User: The target is a plasmid stabilization protein from Cytophagales: MKIQSHGSFERDLKKLPDAVLDEIEKIYVAIEEAQSLNDLTYSVRKMEGNKKLKAFRLRLGENSDYRIGFYLEGDTVVLSRILNRKDIYKKFPPKK
The starting nanobody, numbered sequentially, is: QVQLVESGGGSVQAGGSLRLSCAASGSVSSLRTMGWFRQAPGKEREGVAALLKIFELTYYADSVKGRFTVSLDNAKNTVYLQMNSLKPEDTALYYCAADRRYRNYNPLGLDYDYWGQGTQVTVSA

Advisor: Every structure and change in binding here is a model's prediction, with nothing measured in an assay.

User: What does Leu57→Gln + Tyr105→Leu do to the nanobody?

Advisor: Predicted binding is much weaker, so the starting sequence remains the working design. In CDR2, Leu57 lies against the target's Glu10 and Leu13, while Tyr105 in CDR3 covers target residues Lys15 to Pro17 and hydrogen-bonds to the Lys15 backbone. Glutamine is more polar than leucine, and leucine lacks tyrosine's hydroxyl, but the variant has no reliable pose to show which matters.

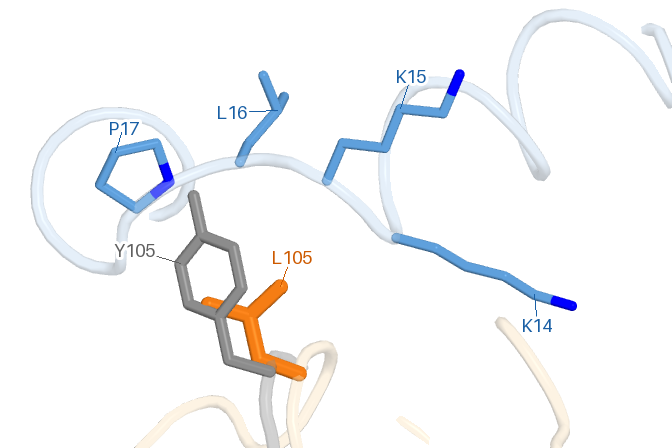
Tyr105→Leu beside target residues Lys14 to Pro17, with the old side chain gray, the new one orange and the target blue. Here and below, any dashes link polar atoms that lie close in one sampled model; the text counts only contacts that most of the models share.

User: How about Arg103→Ser + Tyr105→Gly?

Advisor: Predicted affinity is essentially unchanged, and neither mutation is kept. Tyr105's contacts vanish, as does the bond from the binder's Asn104 to the target's Leu16 backbone. However, the backbone at CDR3 positions 103 to 105 now hydrogen-bonds to the target's Asp18, which Arg103 only grazes. These changes may offset each other.

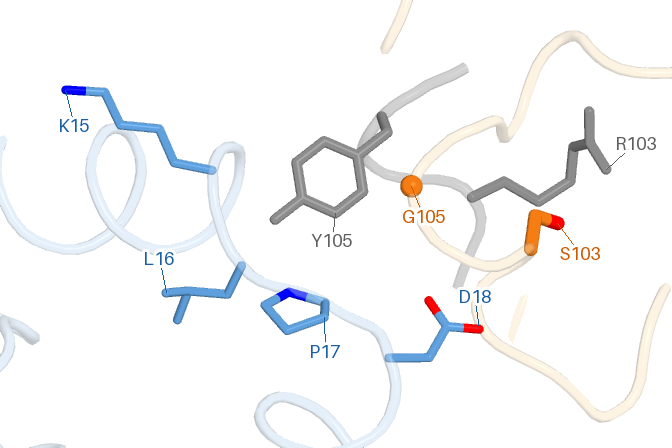
Tyr105→Gly and Arg103→Ser with target residues Lys15 to Asp18.

User: What happens with Arg32→His + Tyr102→His?

Advisor: This is a poorer predicted binder and is set aside. Arg32 in CDR1 forms salt bridges with the target's Asp22 and Glu25. Tyr102 in CDR3 hydrogen-bonds to the same acids and rests on the target's Asp18, Leu21 and Asp22. Histidine is shorter than either and mostly uncharged, so it may serve this acidic helix less well, though no dependable pose emerges.

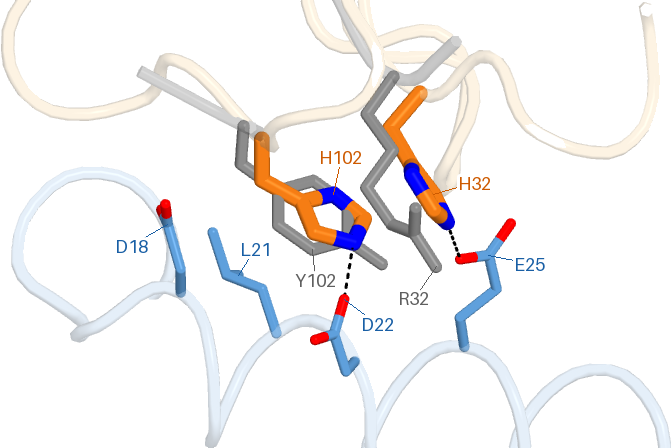
Tyr102→His and Arg32→His near the target's Asp18, Leu21, Asp22 and Glu25.

User: And Phe55→Tyr + Asn104→Glu?

Advisor: The modelled interface deteriorates sharply, leaving the working design as it is. Phe55 in CDR2 sits among the target's hydrophobic Phe9, Leu13, Ile24, Tyr28 and Leu79, where a hydroxyl could be costly to bury. Asn104 hydrogen-bonds to the target backbone at Leu13, Lys14 and Leu16, and glutamate cannot donate such bonds. With the variant's placement uncertain, both explanations are inferences.

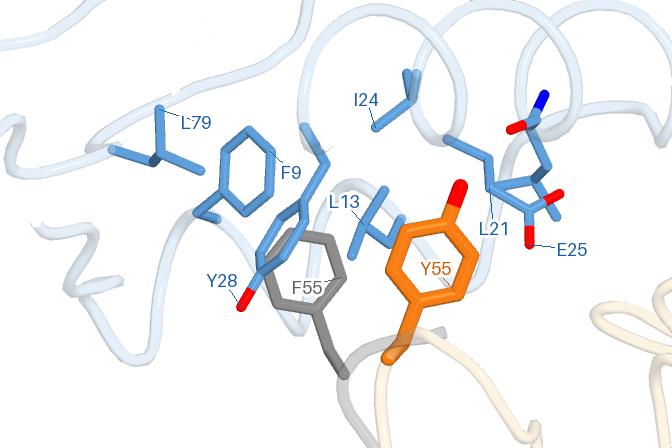
Phe55→Tyr laid onto the earlier design's pose, among target residues including Phe9, Leu13, Ile24, Tyr28 and Leu79.

User: What comes of Arg32→Asn + Thr58→Gln?

Advisor: Predicted affinity decreases greatly, and the pair is dropped. Short, neutral asparagine cannot reproduce arginine's salt bridges to the target's Asp22 and Glu25. Thr58 in CDR2 merely brushes the target's Lys14, which makes the lost charge the likelier cause, but there is no trustworthy pose to check.

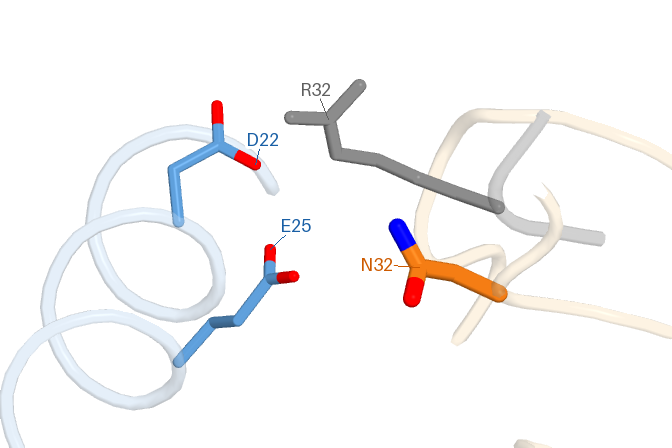
Arg32→Asn opposite the target's Asp22 and Glu25.

User: Suppose the pair is Arg32→Asn + Asn104→Lys?

Advisor: It too is a far poorer predicted binder and is not kept. The charge facing the target's Asp22 and Glu25 is again gone, and a long lysine replaces the compact amide that bonds to the target backbone. The model cannot place this variant with confidence, and since Asn32 appears in the previous round's loss too, lysine's own effect is unclear.

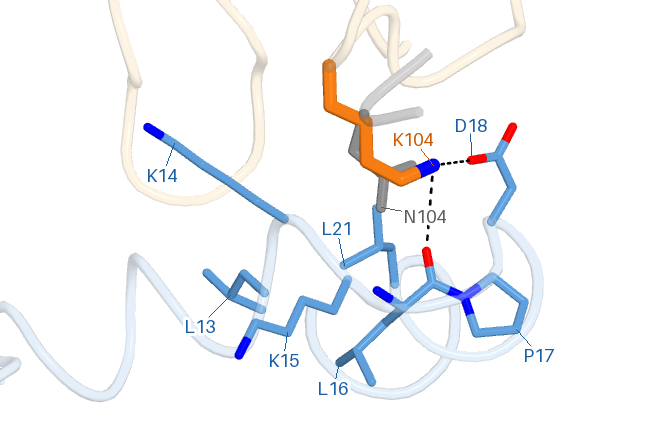
Asn104→Lys with target residues Leu13 to Asp18 and Leu21.

User: What about Arg32→Lys + Ile54→Val?

Advisor: Predicted binding is stronger, and this becomes the working design. Lysine keeps the salt bridge to the target's Glu25, though not to Asp22. In CDR2, the smaller Val54 still touches the target's Glu25 but no longer Ile24. Its neighbor Phe55 trades the target's Phe9 and Leu79 for Leu21 and Glu25. The ring may settle better along this helix, though the gain cannot be assigned to either mutation alone.

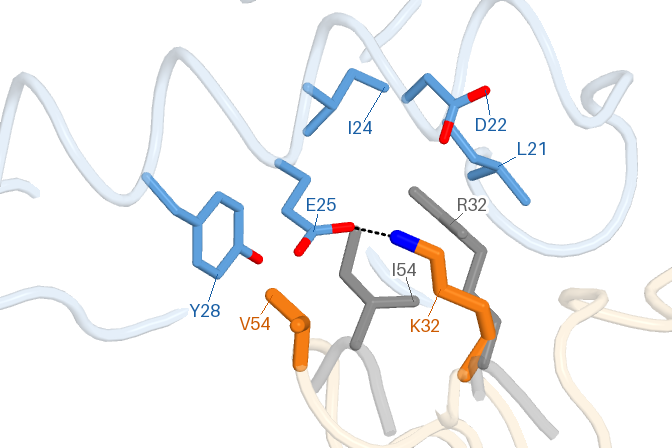
Ile54→Val and Arg32→Lys against the target's Leu21, Asp22, Ile24, Glu25 and Tyr28.

User: Next, Leu57→Val + Arg103→Asn?

Advisor: The modelled interface improves, so both mutations join the working design. Val57 retains leucine's contacts with the target's Glu10 and Leu13 and adds Lys14. The backbones of Asn103 and Asn104 now hydrogen-bond to the target's Asp18. The binder's Lys32 also reaches the target's Asp22, while Tyr102 loses its bond to that acid. A closer fit of both loops could explain the result.

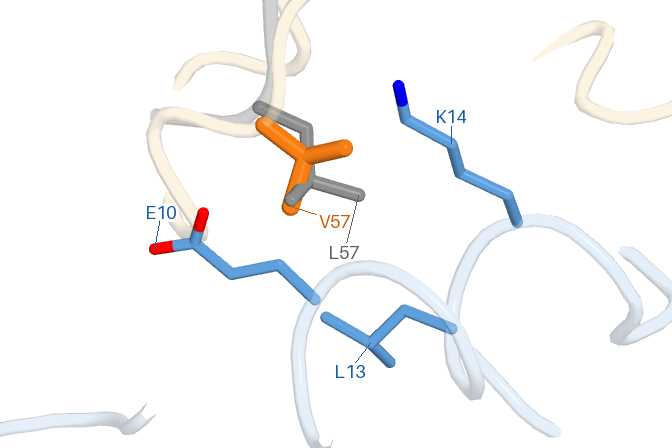
Leu57→Val beside the target's Glu10, Leu13 and Lys14.

User: How does Tyr102→Phe + Asn104→Tyr fare?

Advisor: Predicted affinity falls steeply, and the working design stands. Phe102 keeps the ring's packing but, without a hydroxyl, loses the hydrogen bond to the target's Glu25. Tyr104 lies over target residues Leu16 to Asp18, giving up asparagine's bonds to the Leu13, Lys14 and Leu16 backbone. The binder's Tyr105 also leaves the target's Pro17. Aromatic packing apparently cannot replace the lost polar contacts.

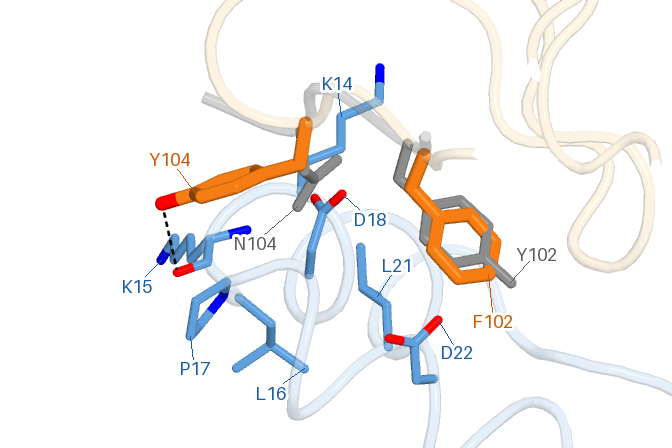
Asn104→Tyr and Tyr102→Phe with target residues Lys14 to Asp18, Leu21 and Asp22.

User: What is the effect of Tyr105→Lys + Pro107→Val?

Advisor: The result is a better predicted binder, which takes over as the working design. Tyr105 rests on the target's Leu16 and Pro17, whereas lysine only skims that loop and Lys15. Position 107, also in CDR3, makes no consistent contact as proline or valine. The contacts do not explain the gain, although replacing proline could let CDR3 adopt a more suitable shape.

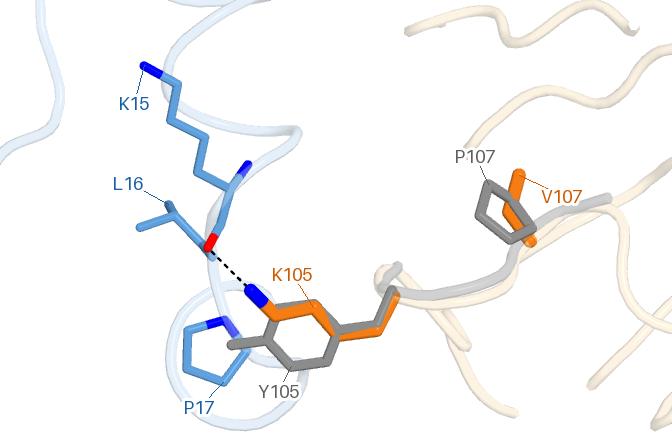
Tyr105→Lys and Pro107→Val, shown with the target's Lys15, Leu16 and Pro17.

User: And Phe55→Trp + Tyr102→Asp?

Advisor: Predicted binding weakens greatly, so neither is adopted. Tryptophan may be too bulky for phenylalanine's place among the target's Leu13, Leu21, Ile24, Glu25 and Tyr28. Aspartate removes the ring at 102 and brings a negative charge toward the target's Asp18, Asp22 and Glu25. Repulsion is plausible, but the model settles on no convincing pose.

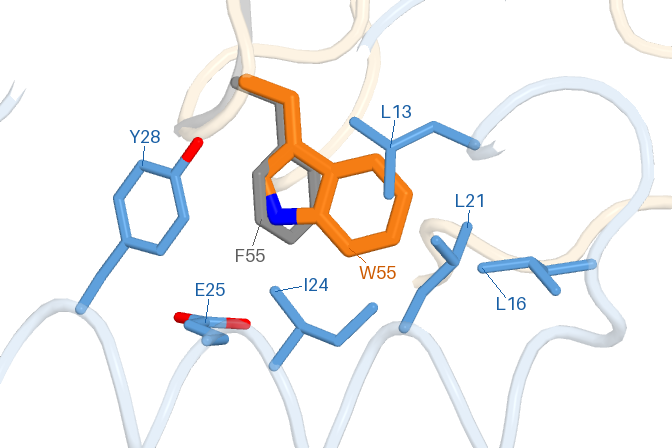
Phe55→Trp laid onto the earlier design's pose, with the target's Leu13, Leu16, Leu21, Ile24, Glu25 and Tyr28.

User: Where does Val54→Tyr + Tyr102→Met lead?

Advisor: To a large decrease in predicted affinity, and the working design is retained. Tyr54 touches the target's Glu25 and Tyr28, just as valine does by this stage. Met102 keeps only the contact with the target's Leu21, losing tyrosine's packing on Asp18 and Asp22 and the hydrogen bonds to Asp18 and Glu25. That points to position 102, though a cost from the bulkier Tyr54 is not excluded.

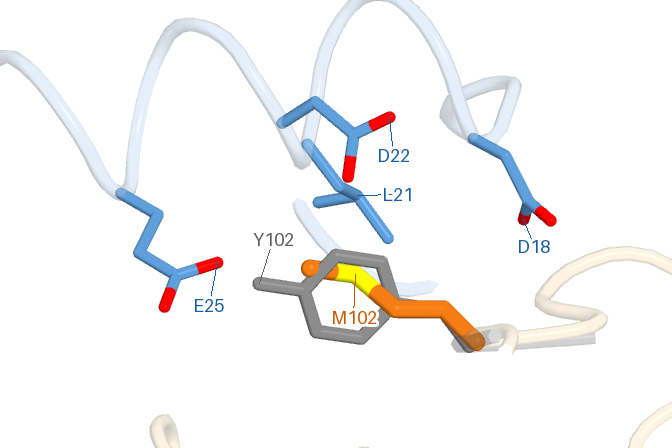
Tyr102→Met facing the target's Asp18, Leu21, Asp22 and Glu25.

User: What does Lys32→Arg + Lys105→Gly give?

Advisor: A poorer predicted binder, which is not carried forward. Lys32 pairs with both Asp22 and Glu25 on the target, but arginine now engages only Glu25. Gly105 swaps lysine's faint contacts with target residues Lys15 to Pro17 for an equally faint one with Lys14. The missing salt bridge is a possible cause.

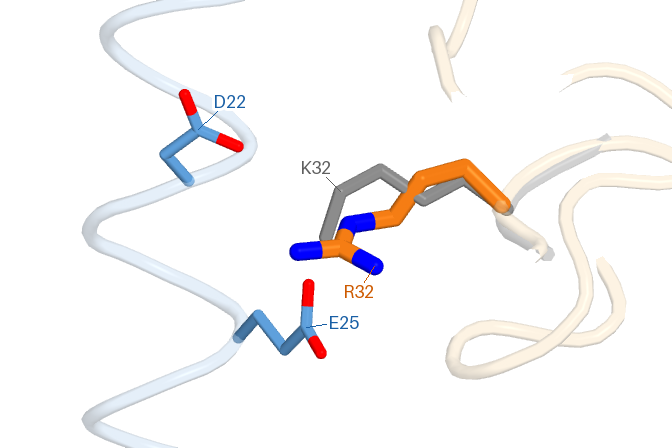
Lys32→Arg next to the target's Asp22 and Glu25.

User: And Lys32→Arg + Lys105→Arg?

Advisor: Again the modelled interface deteriorates, and both lysines stay. Arg32 once more misses the target's Asp22, Arg105 just grazes the target's Pro17, and the binder's Val54 loses contact with the target's Tyr28. Arginine reaches both acids in the starting design, so lysine's apparent advantage at 32 probably depends on its surroundings. The changes at 105 may also contribute in both rounds.

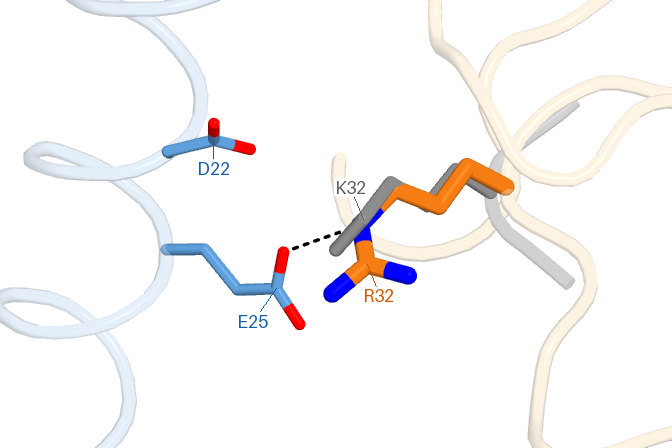
Lys32→Arg with the target's acidic Asp22 and Glu25.

User: What follows from Lys32→Ile + Asn103→Val?

Advisor: Predicted binding is far weaker, and the pair is discarded. Isoleucine cannot form salt bridges with the target's Asp22 and Glu25. Asn103 bonds to the target's Asp18 through its backbone, which valine could also do, although its branching may alter the loop. No credible pose is available, but the loss fits the other rounds that remove the charge at 32.

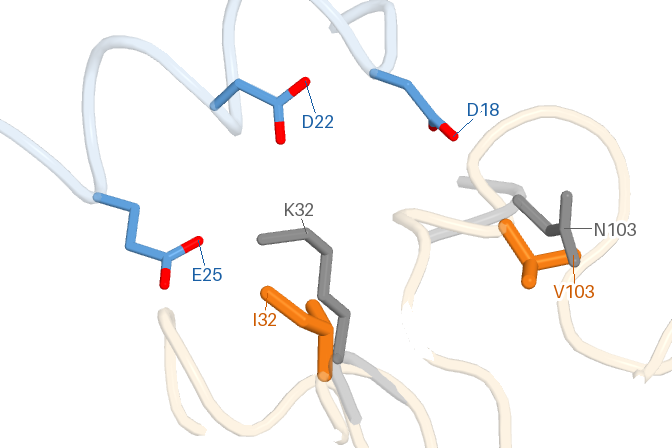
Lys32→Ile and Asn103→Val laid onto the earlier design's pose, near the target's Asp18, Asp22 and Glu25.

User: How about Phe55→Trp + Asn104→Ser?

Advisor: Predicted affinity decreases substantially, so the working design is unchanged. Trp55 still meets the target's Leu13, Ile24 and Tyr28 but loses Leu21 and Glu25. Ser104 hydrogen-bonds to the target's Leu16 backbone and Asp18, yet lacks asparagine's bonds to the Leu13 and Lys14 backbone and its packing on Lys14 and Leu21. Either mismatch in size could be responsible.

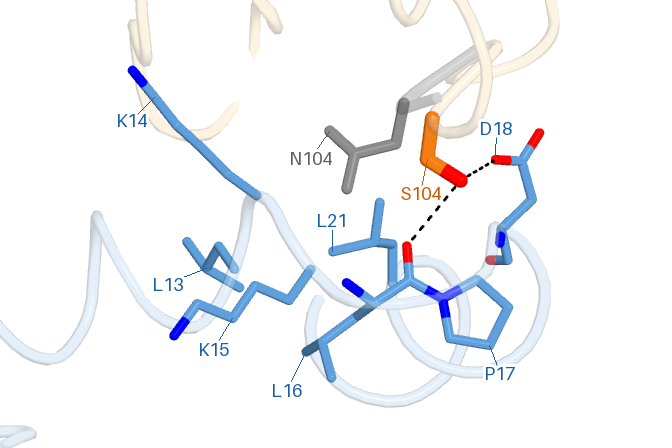
Asn104→Ser beside target residues Leu13 to Asp18 and Leu21.

User: Which design is best overall?

Advisor: The one carrying Arg32→Lys + Ile54→Val + Leu57→Val + Arg103→Asn + Tyr105→Lys + Pro107→Val. It is a far better predicted binder than the start, with moderate confidence in its modelled interface. Its sequence is: QVQLVESGGGSVQAGGSLRLSCAASGSVSSLKTMGWFRQAPGKEREGVAALLKVFEVTYYADSVKGRFTVSLDNAKNTVYLQMNSLKPEDTALYYCAADRRYNNKNVLGLDYDYWGQGTQVTVSA

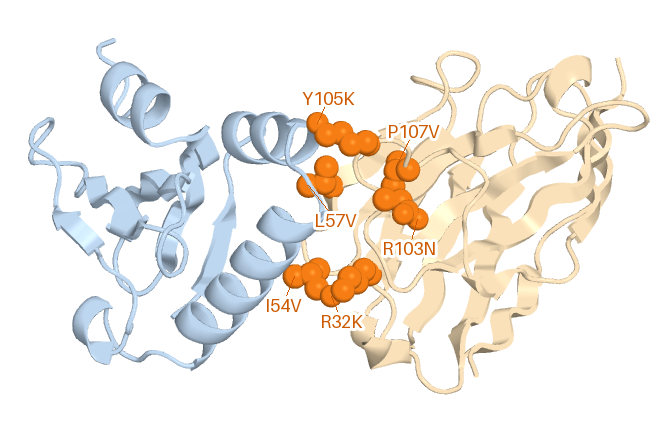
The final complex, with the target pale blue, the binder pale orange and side chains that differ from the start as orange spheres.

User: What does this target want from a binder?

Advisor: The predictions favor a positive charge at binder position 32, preferably lysine in this setting, facing the target's Asp22 and Glu25. They favor phenylalanine at 55 against the target's Leu13, Leu21, Ile24 and Tyr28, flanked by compact valines at 54 and 57. In CDR3, they favor tyrosine at 102, with its ring on the target's Asp18, Leu21 and Asp22 and its hydroxyl toward Glu25. Asparagine suits 104, where it bonds to the target backbone at Leu13, Lys14 and Leu16, and the binder's backbone from 102 to 104 holds the target's Asp18. Position 105 needs no aromatic ring.

The predictions argue against removing the charge at 32, enlarging Phe55, or replacing Tyr102 or Asn104. Because every mutation comes paired with another, each single preference remains an inference.